# Editing a nanobody against a MoaD/ThiS family protein

The surface this nanobody covered was made of several largely hydrophobic strand residues, a loop containing two neighbouring aspartates and a leucine, and a C-terminal tail ending in two glycines. It belonged to the target, a MoaD/ThiS family protein from Thermoprotei.

Target sequence: MTLIKFYGYYREKIGENSIEVRGAYTLQELLEKLKEELKEKKEILFEDGKLKRNILLAVNDDLVSLDNIAEVYISDKDTVSIMPLPSGG

Starting nanobody: QVQLQESGGGLVQAGGSLRLSCAASGTTFSSILDGWYRQAPGKEREFVATISSRGYTNYADSVKGRFTISRDNAKNTVYLQMNSLKPEDTAVYYCAVILSVADYEEYWGQGTQVTVSS

Folding the sequences together gives this model.
């Protein structure tokens, strides 16, 4: 299973540190499964069916471009992180 | 601890240009994301431009085509080239970095004022 971790604002609003997902081979597939898992909370991360543009998305230690998530392959050993852009205080 | 120092702000007439610099130093430094943010009086701080460790850039719609973010890894410095400045670009500009995914933490500079006169 692939681990999805939430940080900052997204962790707070979703109310979970992490969610485990099975059966995704690309980041796009993973995010579609996450959308289903979140149910009514999906609007915290998704707008018009797509991940919000201000989200930082990482596979392990590497940020990925939101423009190529269908081309990013993942495995059961990967961690996908969902982080906000810096917002300051 | 990371320390960020912005420079290059000032007063400029509409249509002019400025280049902001953000120099990073500290006991241990590497970053996955560097960026510029701005806050005008009475408004929320907003994203301007970011650059990832892999060189992927992202820009706010309001600055696309006018602003360019770049990074000099040898100097641990991030730049924001601001061209065709408008009065609406008047704000305090902050640089910020995220060092790693595992220990997600925001580090911020003190800010530099940019004022664009009409």
């Amino acid at each position: 299973m692939t681990l999805i971790k939430f940080y900052g604002y997204y962790r707070e609003k979703i109310g979970e540190n992490s969610i485990e997902v099975r059966g995704a081979y690309t980041l796009q597939e993973l995010l579609e499964k996450l959308k289903e898992e979140l149910k009514e909370k999906k609007e915290i991360l998704f707008e018009d069916g797509k991940l919000k543009r201000n989200i930082l998305l990482a596979v392990n230690d590497d940020l990925v471009s939101l423009d190529n998530i269908a081309e990013v392959y993942i495995s059961d050993k990967d961690t996908v992180s969902i982080m906000p852009l810096p917002s300051g205080g | 601890q990371v320390q960020l120092q912005e420079s290059g702000g000032g007063l400029v007439q509409a249509g002019g240009s400025l280049r902001l610099s953000c120099a990073a130093s500290g006991t241990t430094f590497s970053s996955i994301l560097d960026g510029w943010y701005r806050q005008a009086p009475g408004k929320e701080r907003e994203f301007v431009a970011t650059i990832s460790s892999r060189g992927y850039t992202n820009y706010a719609d309001s600055v696309k085509g006018r602003f360019t973010i770049s990074r000099d890894n040898a100097k641990n410095t991030v730049y924001l080239q601001m061209n065709s400045l408008k009065p609406e670009d008047t704000a305090v500009y902050y640089c910020a970095v995220i060092l790693s995914v595992a220990d997600y933490e925001e580090y911020w500079g003190q800010g530099t004022q940019v004022t664009v006169s009409s």

All structures and outcomes here were predicted by a structural model, and although plausible, none was checked by experiment. Residues are numbered sequentially along each chain, not by an antibody scheme. Each round edited the best design so far, called the incumbent.

## Round 1: Ser56 and Met106

The nanobody received serine in place of Tyr56 in CDR2 and methionine in place of Glu106 in CDR3. Tyr56 had grazed target Leu63 and Ser65, while Glu106 had rested on the tail's Pro86 and hydrogen-bonded to the backbone of Ser87 and Gly88.

Predicted affinity fell sharply, and the starting design remained the incumbent. The model could not place the variant reliably, leaving it unclear which edit did the damage.

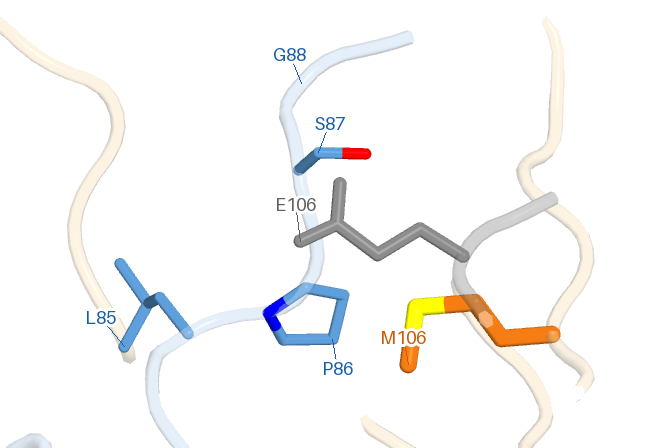
Methionine in place of Glu106 near target residues Leu85 to Gly88, with the old side chain gray, the new one orange and the target blue. These views use one predicted model apiece and draw its polar contacts as dashes; only those that persist from model to model count as bonds in the text.

## Round 2: Leu56, Pro96 and Phe98

This round put leucine in place of Tyr56 and, in CDR3, proline in place of Ala96 and phenylalanine in place of Ile98. Tyr56 had skimmed the target's loop. Ala96 had lightly touched target Pro86, and Ile98 had sat against it.

The variant scored far below the incumbent, with no dependable binding geometry. Proline may have distorted the base of CDR3, though no edit was isolated.

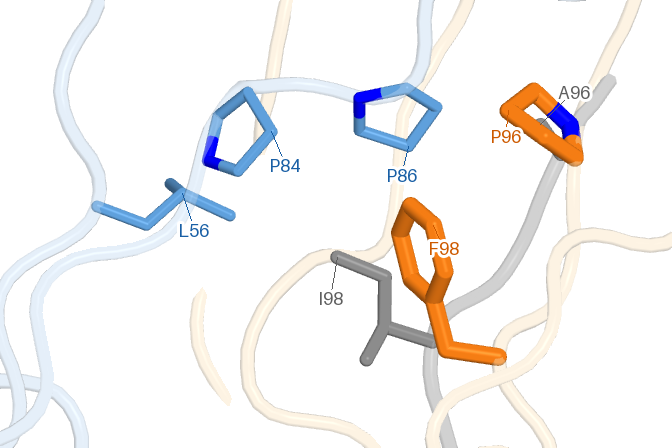
Phe98 and Pro96 overlaid on the earlier pose, with target Leu56, Pro84 and Pro86.

## Round 3: Leu32, Lys54 and Arg104

The edits were leucine in place of Ile32 (CDR1), lysine in place of Arg54 (CDR2) and arginine in place of Tyr104 (CDR3). Ile32 had leaned on target Leu63, and Arg54 had brushed target Asp62 and Leu63. Tyr104 had covered target Tyr7, Met83 and Pro84, hydrogen-bonding to the Pro84 backbone.

The prediction was about level, and the edits were dropped. Leu32 still met Leu63 and Lys54 formed a salt bridge with Asp62, but Arg104 found no lasting partner. Elsewhere the framework gained contacts while CDR3 lost some, so the changes may have cancelled.

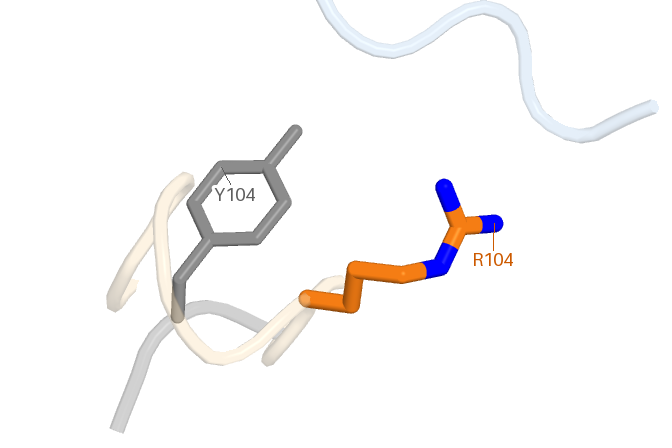
Arginine in place of Tyr104, with the old binder overlaid on the new pose.

## Round 4: Trp52

A single CDR2 edit put tryptophan in place of Ser52, which had touched target Leu63.

Predicted affinity held steady, and the incumbent stayed. The large ring reached across target Leu63, Val64 and Ser65, but wider coverage brought no evident advantage here.

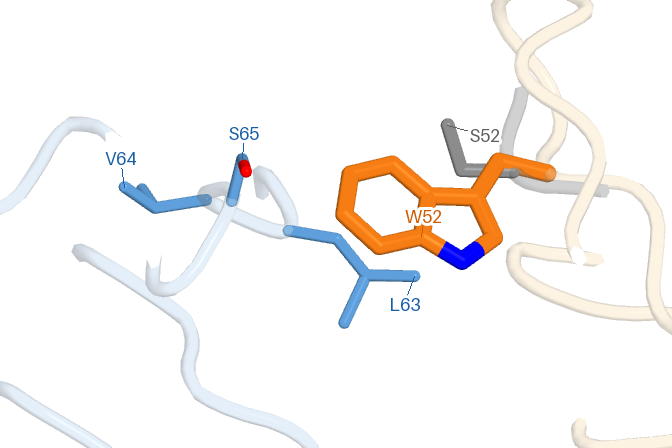
Tryptophan in place of Ser52, with target Leu63, Val64 and Ser65.

## Round 5: Asp33, Pro54 and Lys102

Next came aspartate in place of Leu33 (CDR1), proline in place of Arg54 and lysine in place of Ala102 (CDR3). Leu33 had nestled against target Leu56 and Leu63, Arg54 had grazed the acidic loop, and Ala102 had lacked a consistent contact.

This design came out behind in the prediction. Asp33 still met both leucines, Pro54 only brushed Leu63, and Lys102 had no stable partner. Pressing a charge against hydrophobic side chains was a plausible cost, although the other edits may have contributed.

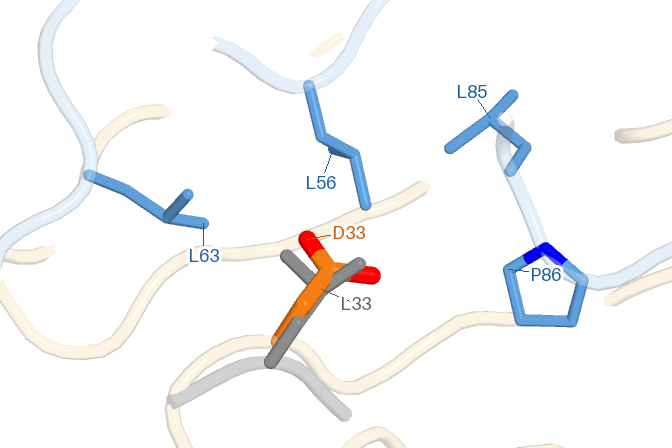
Aspartate in place of Leu33, with target Leu56, Leu63, Leu85 and Pro86.

## Round 6: Ala33, Trp56 and Arg106

The variant carried alanine in place of Leu33, tryptophan in place of Tyr56 and arginine in place of Glu106. The old residues had, respectively, contacted target Leu56 and Leu63, skimmed the loop, and hydrogen-bonded to the tail.

It scored far below the incumbent, and no trustworthy complex emerged. Alanine may have left the target's leucines poorly covered, but its effect could not be separated from the others.

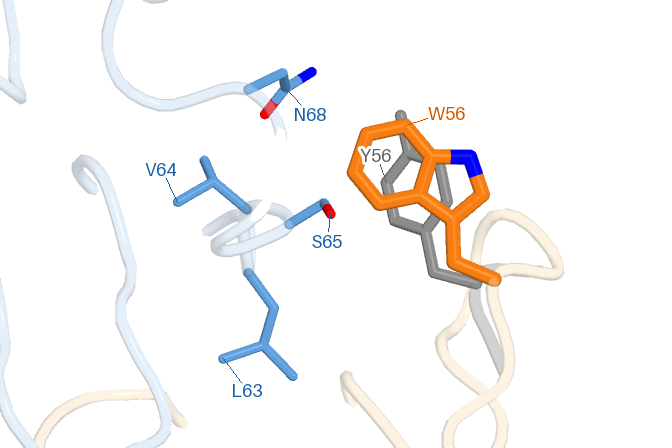
Trp56 overlaid on the earlier pose, with target Leu63, Val64, Ser65 and Asn68.

## Round 7: Tyr33

The only edit was tyrosine in place of Leu33, the side chain lying against target Leu56 and Leu63.

Predicted affinity fell. The variant's placement was uncertain, so no contacts explained why the larger, more polar residue did not suit this design.

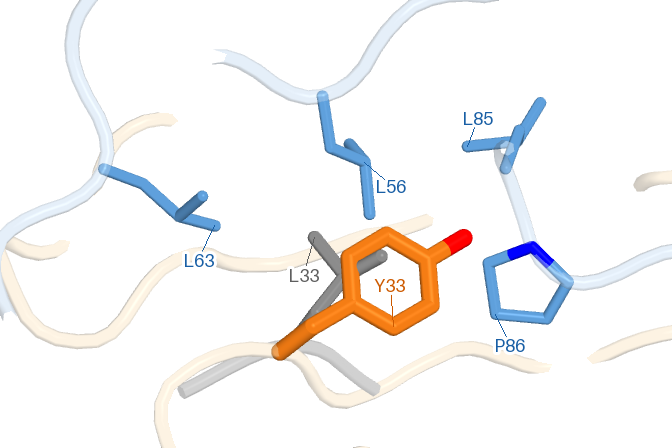
Tyrosine in place of Leu33, with target Leu56, Leu63, Leu85 and Pro86.

## Round 8: Phe98 and Ile104

CDR3 took phenylalanine in place of Ile98 and isoleucine in place of Tyr104. Ile98 had contacted target Pro86, and Tyr104 had spanned target Tyr7, Met83 and Pro84.

The pair came out far behind in the prediction, without a reliable pose. Phe98 had now appeared in two large losses, suggesting that its ring fitted poorly beside Pro86, though it was never tried alone.

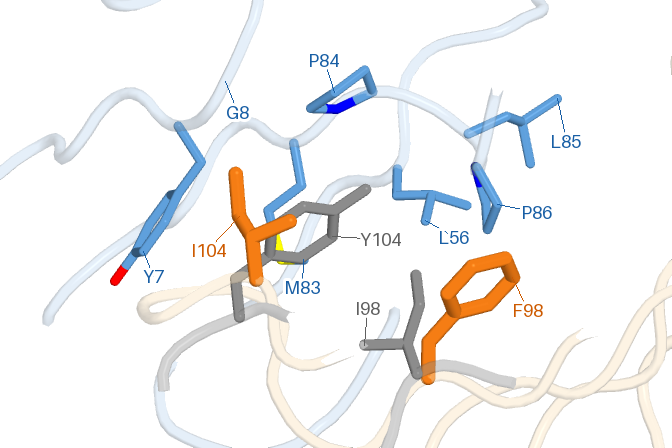
Ile104 and Phe98 overlaid on the earlier pose, with target residues including Tyr7, Met83 and Pro86.

## Round 9: Leu29, Pro102 and Ala106

This round combined leucine in place of Phe29 (CDR1), proline in place of Ala102 and alanine in place of Glu106. Of these, only Glu106 had steadily engaged the target, at its tail.

The result scored below the incumbent and could not be positioned with confidence. Edits away from the interface can reshape binding loops, which offered one possible explanation.

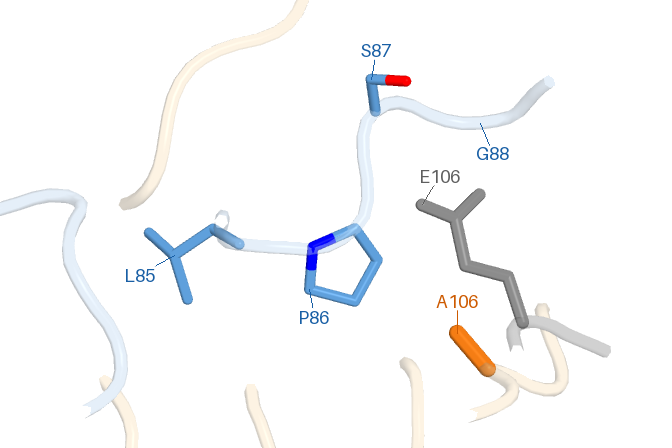
Alanine in place of Glu106, with target residues Leu85 to Gly88.

## Round 10: Lys54 and Gln101

The edits were lysine in place of Arg54, which had grazed target Asp62 and Leu63, and glutamine in place of Val101, a CDR3 residue resting on target Asp61 and Met83.

Predicted affinity fell. Lys54 contacted Asp62 and binder Ile32 and Ser100 gained contacts, but Gln101 made no steady ones, and Tyr104 lost its hold on target Pro84. Because Lys54 had appeared in a neutral round, replacing the hydrophobic valine was the likelier cause.

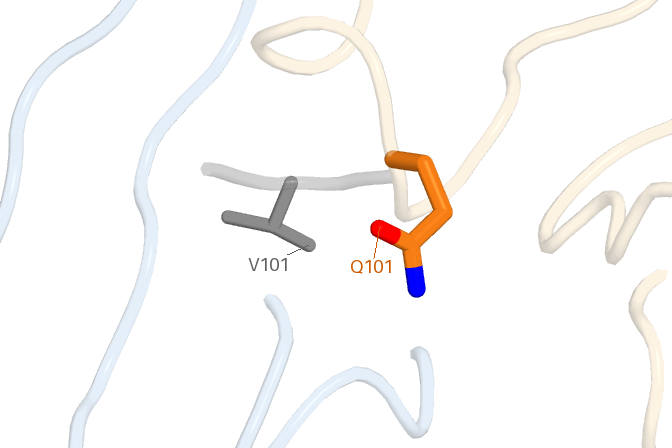
Glutamine in place of Val101, with the old binder overlaid on the new pose.

## Round 11: Pro104

Here the nanobody received proline in place of Tyr104, which had lain across target Tyr7, Met83 and Pro84 and hydrogen-bonded to the Pro84 backbone.

Predicted affinity rose, making this the new incumbent. Pro104 kept the Tyr7 and Met83 contacts while giving up Pro84. Its compact ring may have stiffened CDR3 in a useful shape while still offering a nonpolar face, outweighing the lost hydrogen bond.

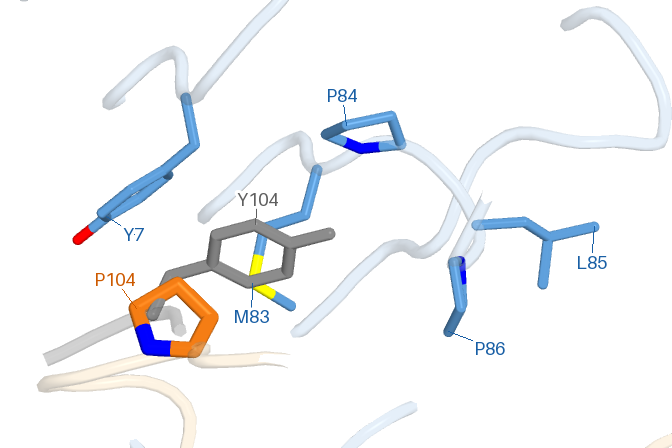
Proline in place of Tyr104, with target Tyr7 and residues Met83 to Pro86.

## Round 12: Tyr33 and Trp52

The Pro104 design took tyrosine in place of Leu33 and tryptophan in place of Ser52. Both old residues had touched target Leu63, and Leu33 had also met target Leu56.

The combination came out ahead in the prediction and was carried forward. Tyr33 kept both leucine contacts and reached the tail's Leu85 and Pro86, while Trp52 covered target Leu63, Val64 and Ser65. Binder Phe47 lost contact with target Leu85, as did Val101 with target Met83.

Tried singly in the starting design, Tyr33 had hurt and Trp52 had made little difference. The rings may have supported each other around Leu63, or Pro104 may have changed what fitted.

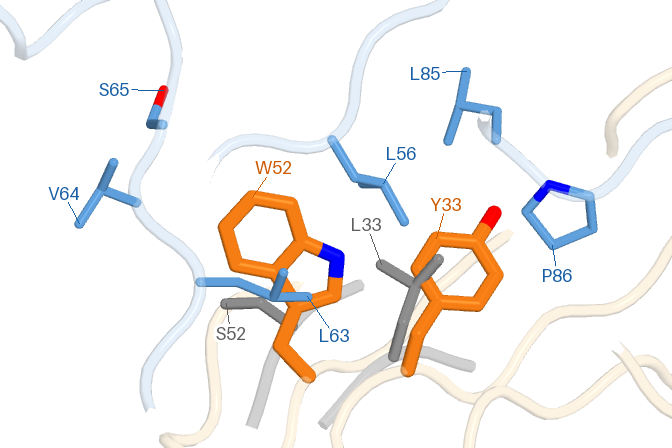
Tyr33 and Trp52, with target residues including Leu56, Leu63, Ser65 and Pro86.

## Round 13: Pro32, Ala54 and Gly96

This variant had proline in place of Ile32, alanine in place of Arg54 and glycine in place of Ala96. In the incumbent, those residues had rested on target Leu63, Asp62 and Pro86, respectively.

It scored far below the incumbent, and the model settled on no convincing complex. Trimming contact side chains while altering backbone flexibility could have been responsible, but no single edit could be blamed.

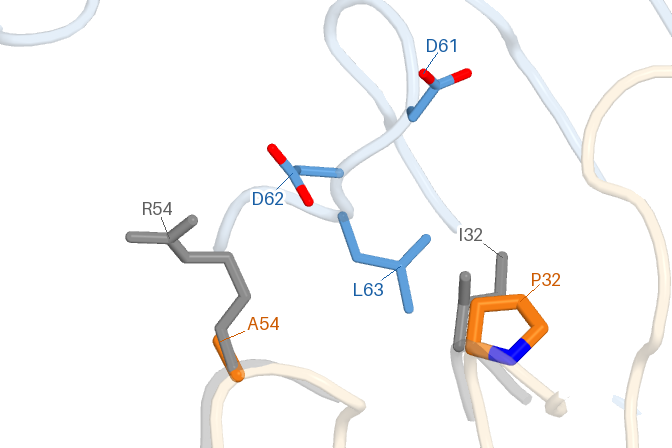
Pro32 and Ala54 overlaid on the earlier pose, with target Asp61, Asp62 and Leu63.

## Round 14: Val32, Arg53 and Ser102

The edits were valine in place of Ile32, arginine in place of Ser53 (CDR2) and serine in place of Ala102. Ile32 had contacted target Leu63, while the other two had lacked steady partners.

The design scored above the incumbent and replaced it. Binder Arg53 formed a salt bridge with target Asp62 and a hydrogen bond to the backbone of target Asp61. Val32 only brushed that loop, Ser102 grazed target Tyr7, and Val101 regained target Met83. A positive charge reaching the acidic loop was the most plausible benefit, although the three edits were only assessed together.

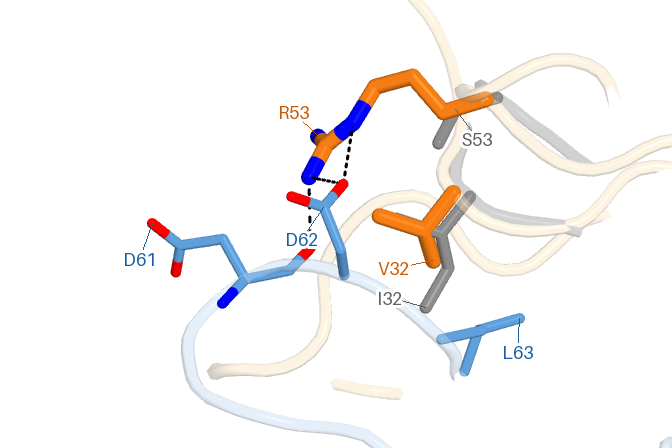
Val32 and Arg53, with target Asp61, Asp62 and Leu63.

## Round 15: Thr33, Phe56 and Pro96

This round put threonine in place of Tyr33, phenylalanine in place of Tyr56 and proline in place of Ala96. Tyr33 had bridged the target's leucines and tail, Tyr56 had skimmed target Ser65, and Ala96 had sat against target Pro86.

Predicted affinity fell steeply, with no reliable pose to inspect. Threonine was probably too short to span the same surface, and Pro96 had accompanied a large loss before, but the cause remained unresolved.

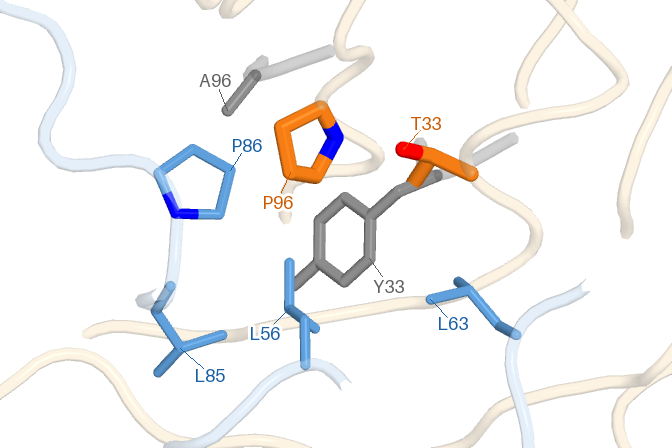
Thr33 and Pro96, with target Leu56, Leu63, Leu85 and Pro86.

## Round 16: Gly58 and Ala106

The nanobody received glycine in place of Asn58, a CDR2 residue without a steady contact, and alanine in place of Glu106, which had touched target Pro86 and hydrogen-bonded to the backbone of Ser87 and Gly88.

The two designs came out about even in the prediction, so the incumbent stayed. Gly58 found no partner, and Ala106 kept only the Pro86 contact. The glutamate's hydrogen bonds apparently added little in this setting.

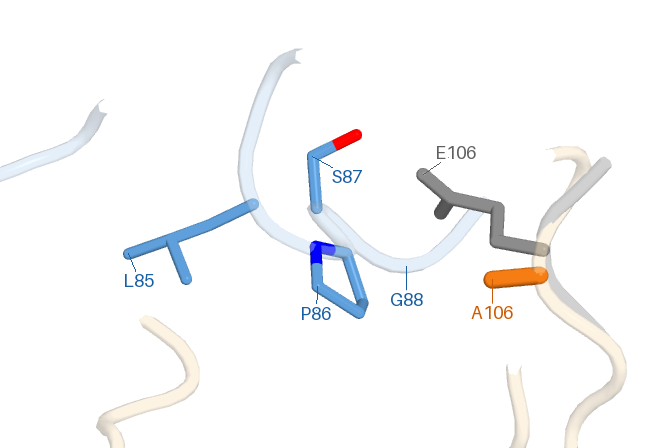
Alanine in place of Glu106, with target Leu85, Pro86, Ser87 and Gly88.

## What this target wants from a binder

The best design was the one from round 14, carrying Val32, Tyr33, Trp52, Arg53, Ser102 and Pro104. Its predicted affinity was far above that of the start, and its interface was modelled with confidence.

Final nanobody: QVQLQESGGGLVQAGGSLRLSCAASGTTFSSVYDGWYRQAPGKEREFVATIWRRGYTNYADSVKGRFTISRDNAKNTVYLQMNSLKPEDTAVYYCAVILSVSDPEEYWGQGTQVTVSS

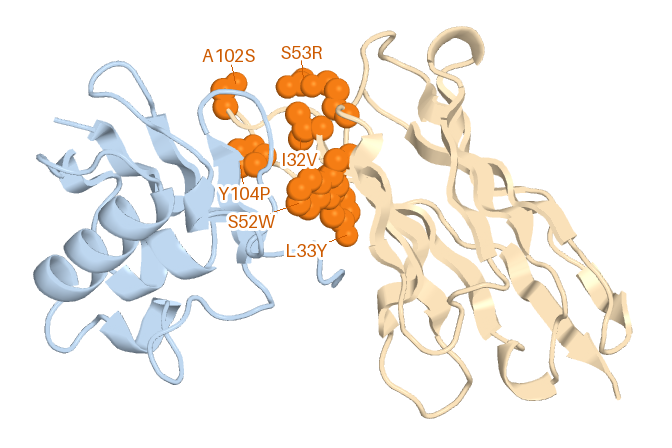
The final complex, with the target pale blue, the binder pale orange and side chains that differ from the start as orange spheres.

The predictions favored broad nonpolar coverage of target Leu56, Leu63 and Pro86. Binder Tyr33 and Trp52 supplied it as an aromatic pair, in a design already carrying Pro104. Binder Tyr37, Ala96, Ile98 and Trp108 also gathered around Pro86, as did position 106, where alanine served about as well as glutamate in the best design.

Beside that core, the predictions favored positive side chains at binder positions 53 and 54, facing target Asp62, and compact hydrophobic ones at 101 and 104, facing target Met83.

Choices to avoid included a charged or small residue at binder position 33, proline or glycine at 96, phenylalanine at 98, glutamine at 101 and replacement of Tyr56. Each appeared only alongside other edits in designs with lower predicted affinity, so these warnings remained tentative.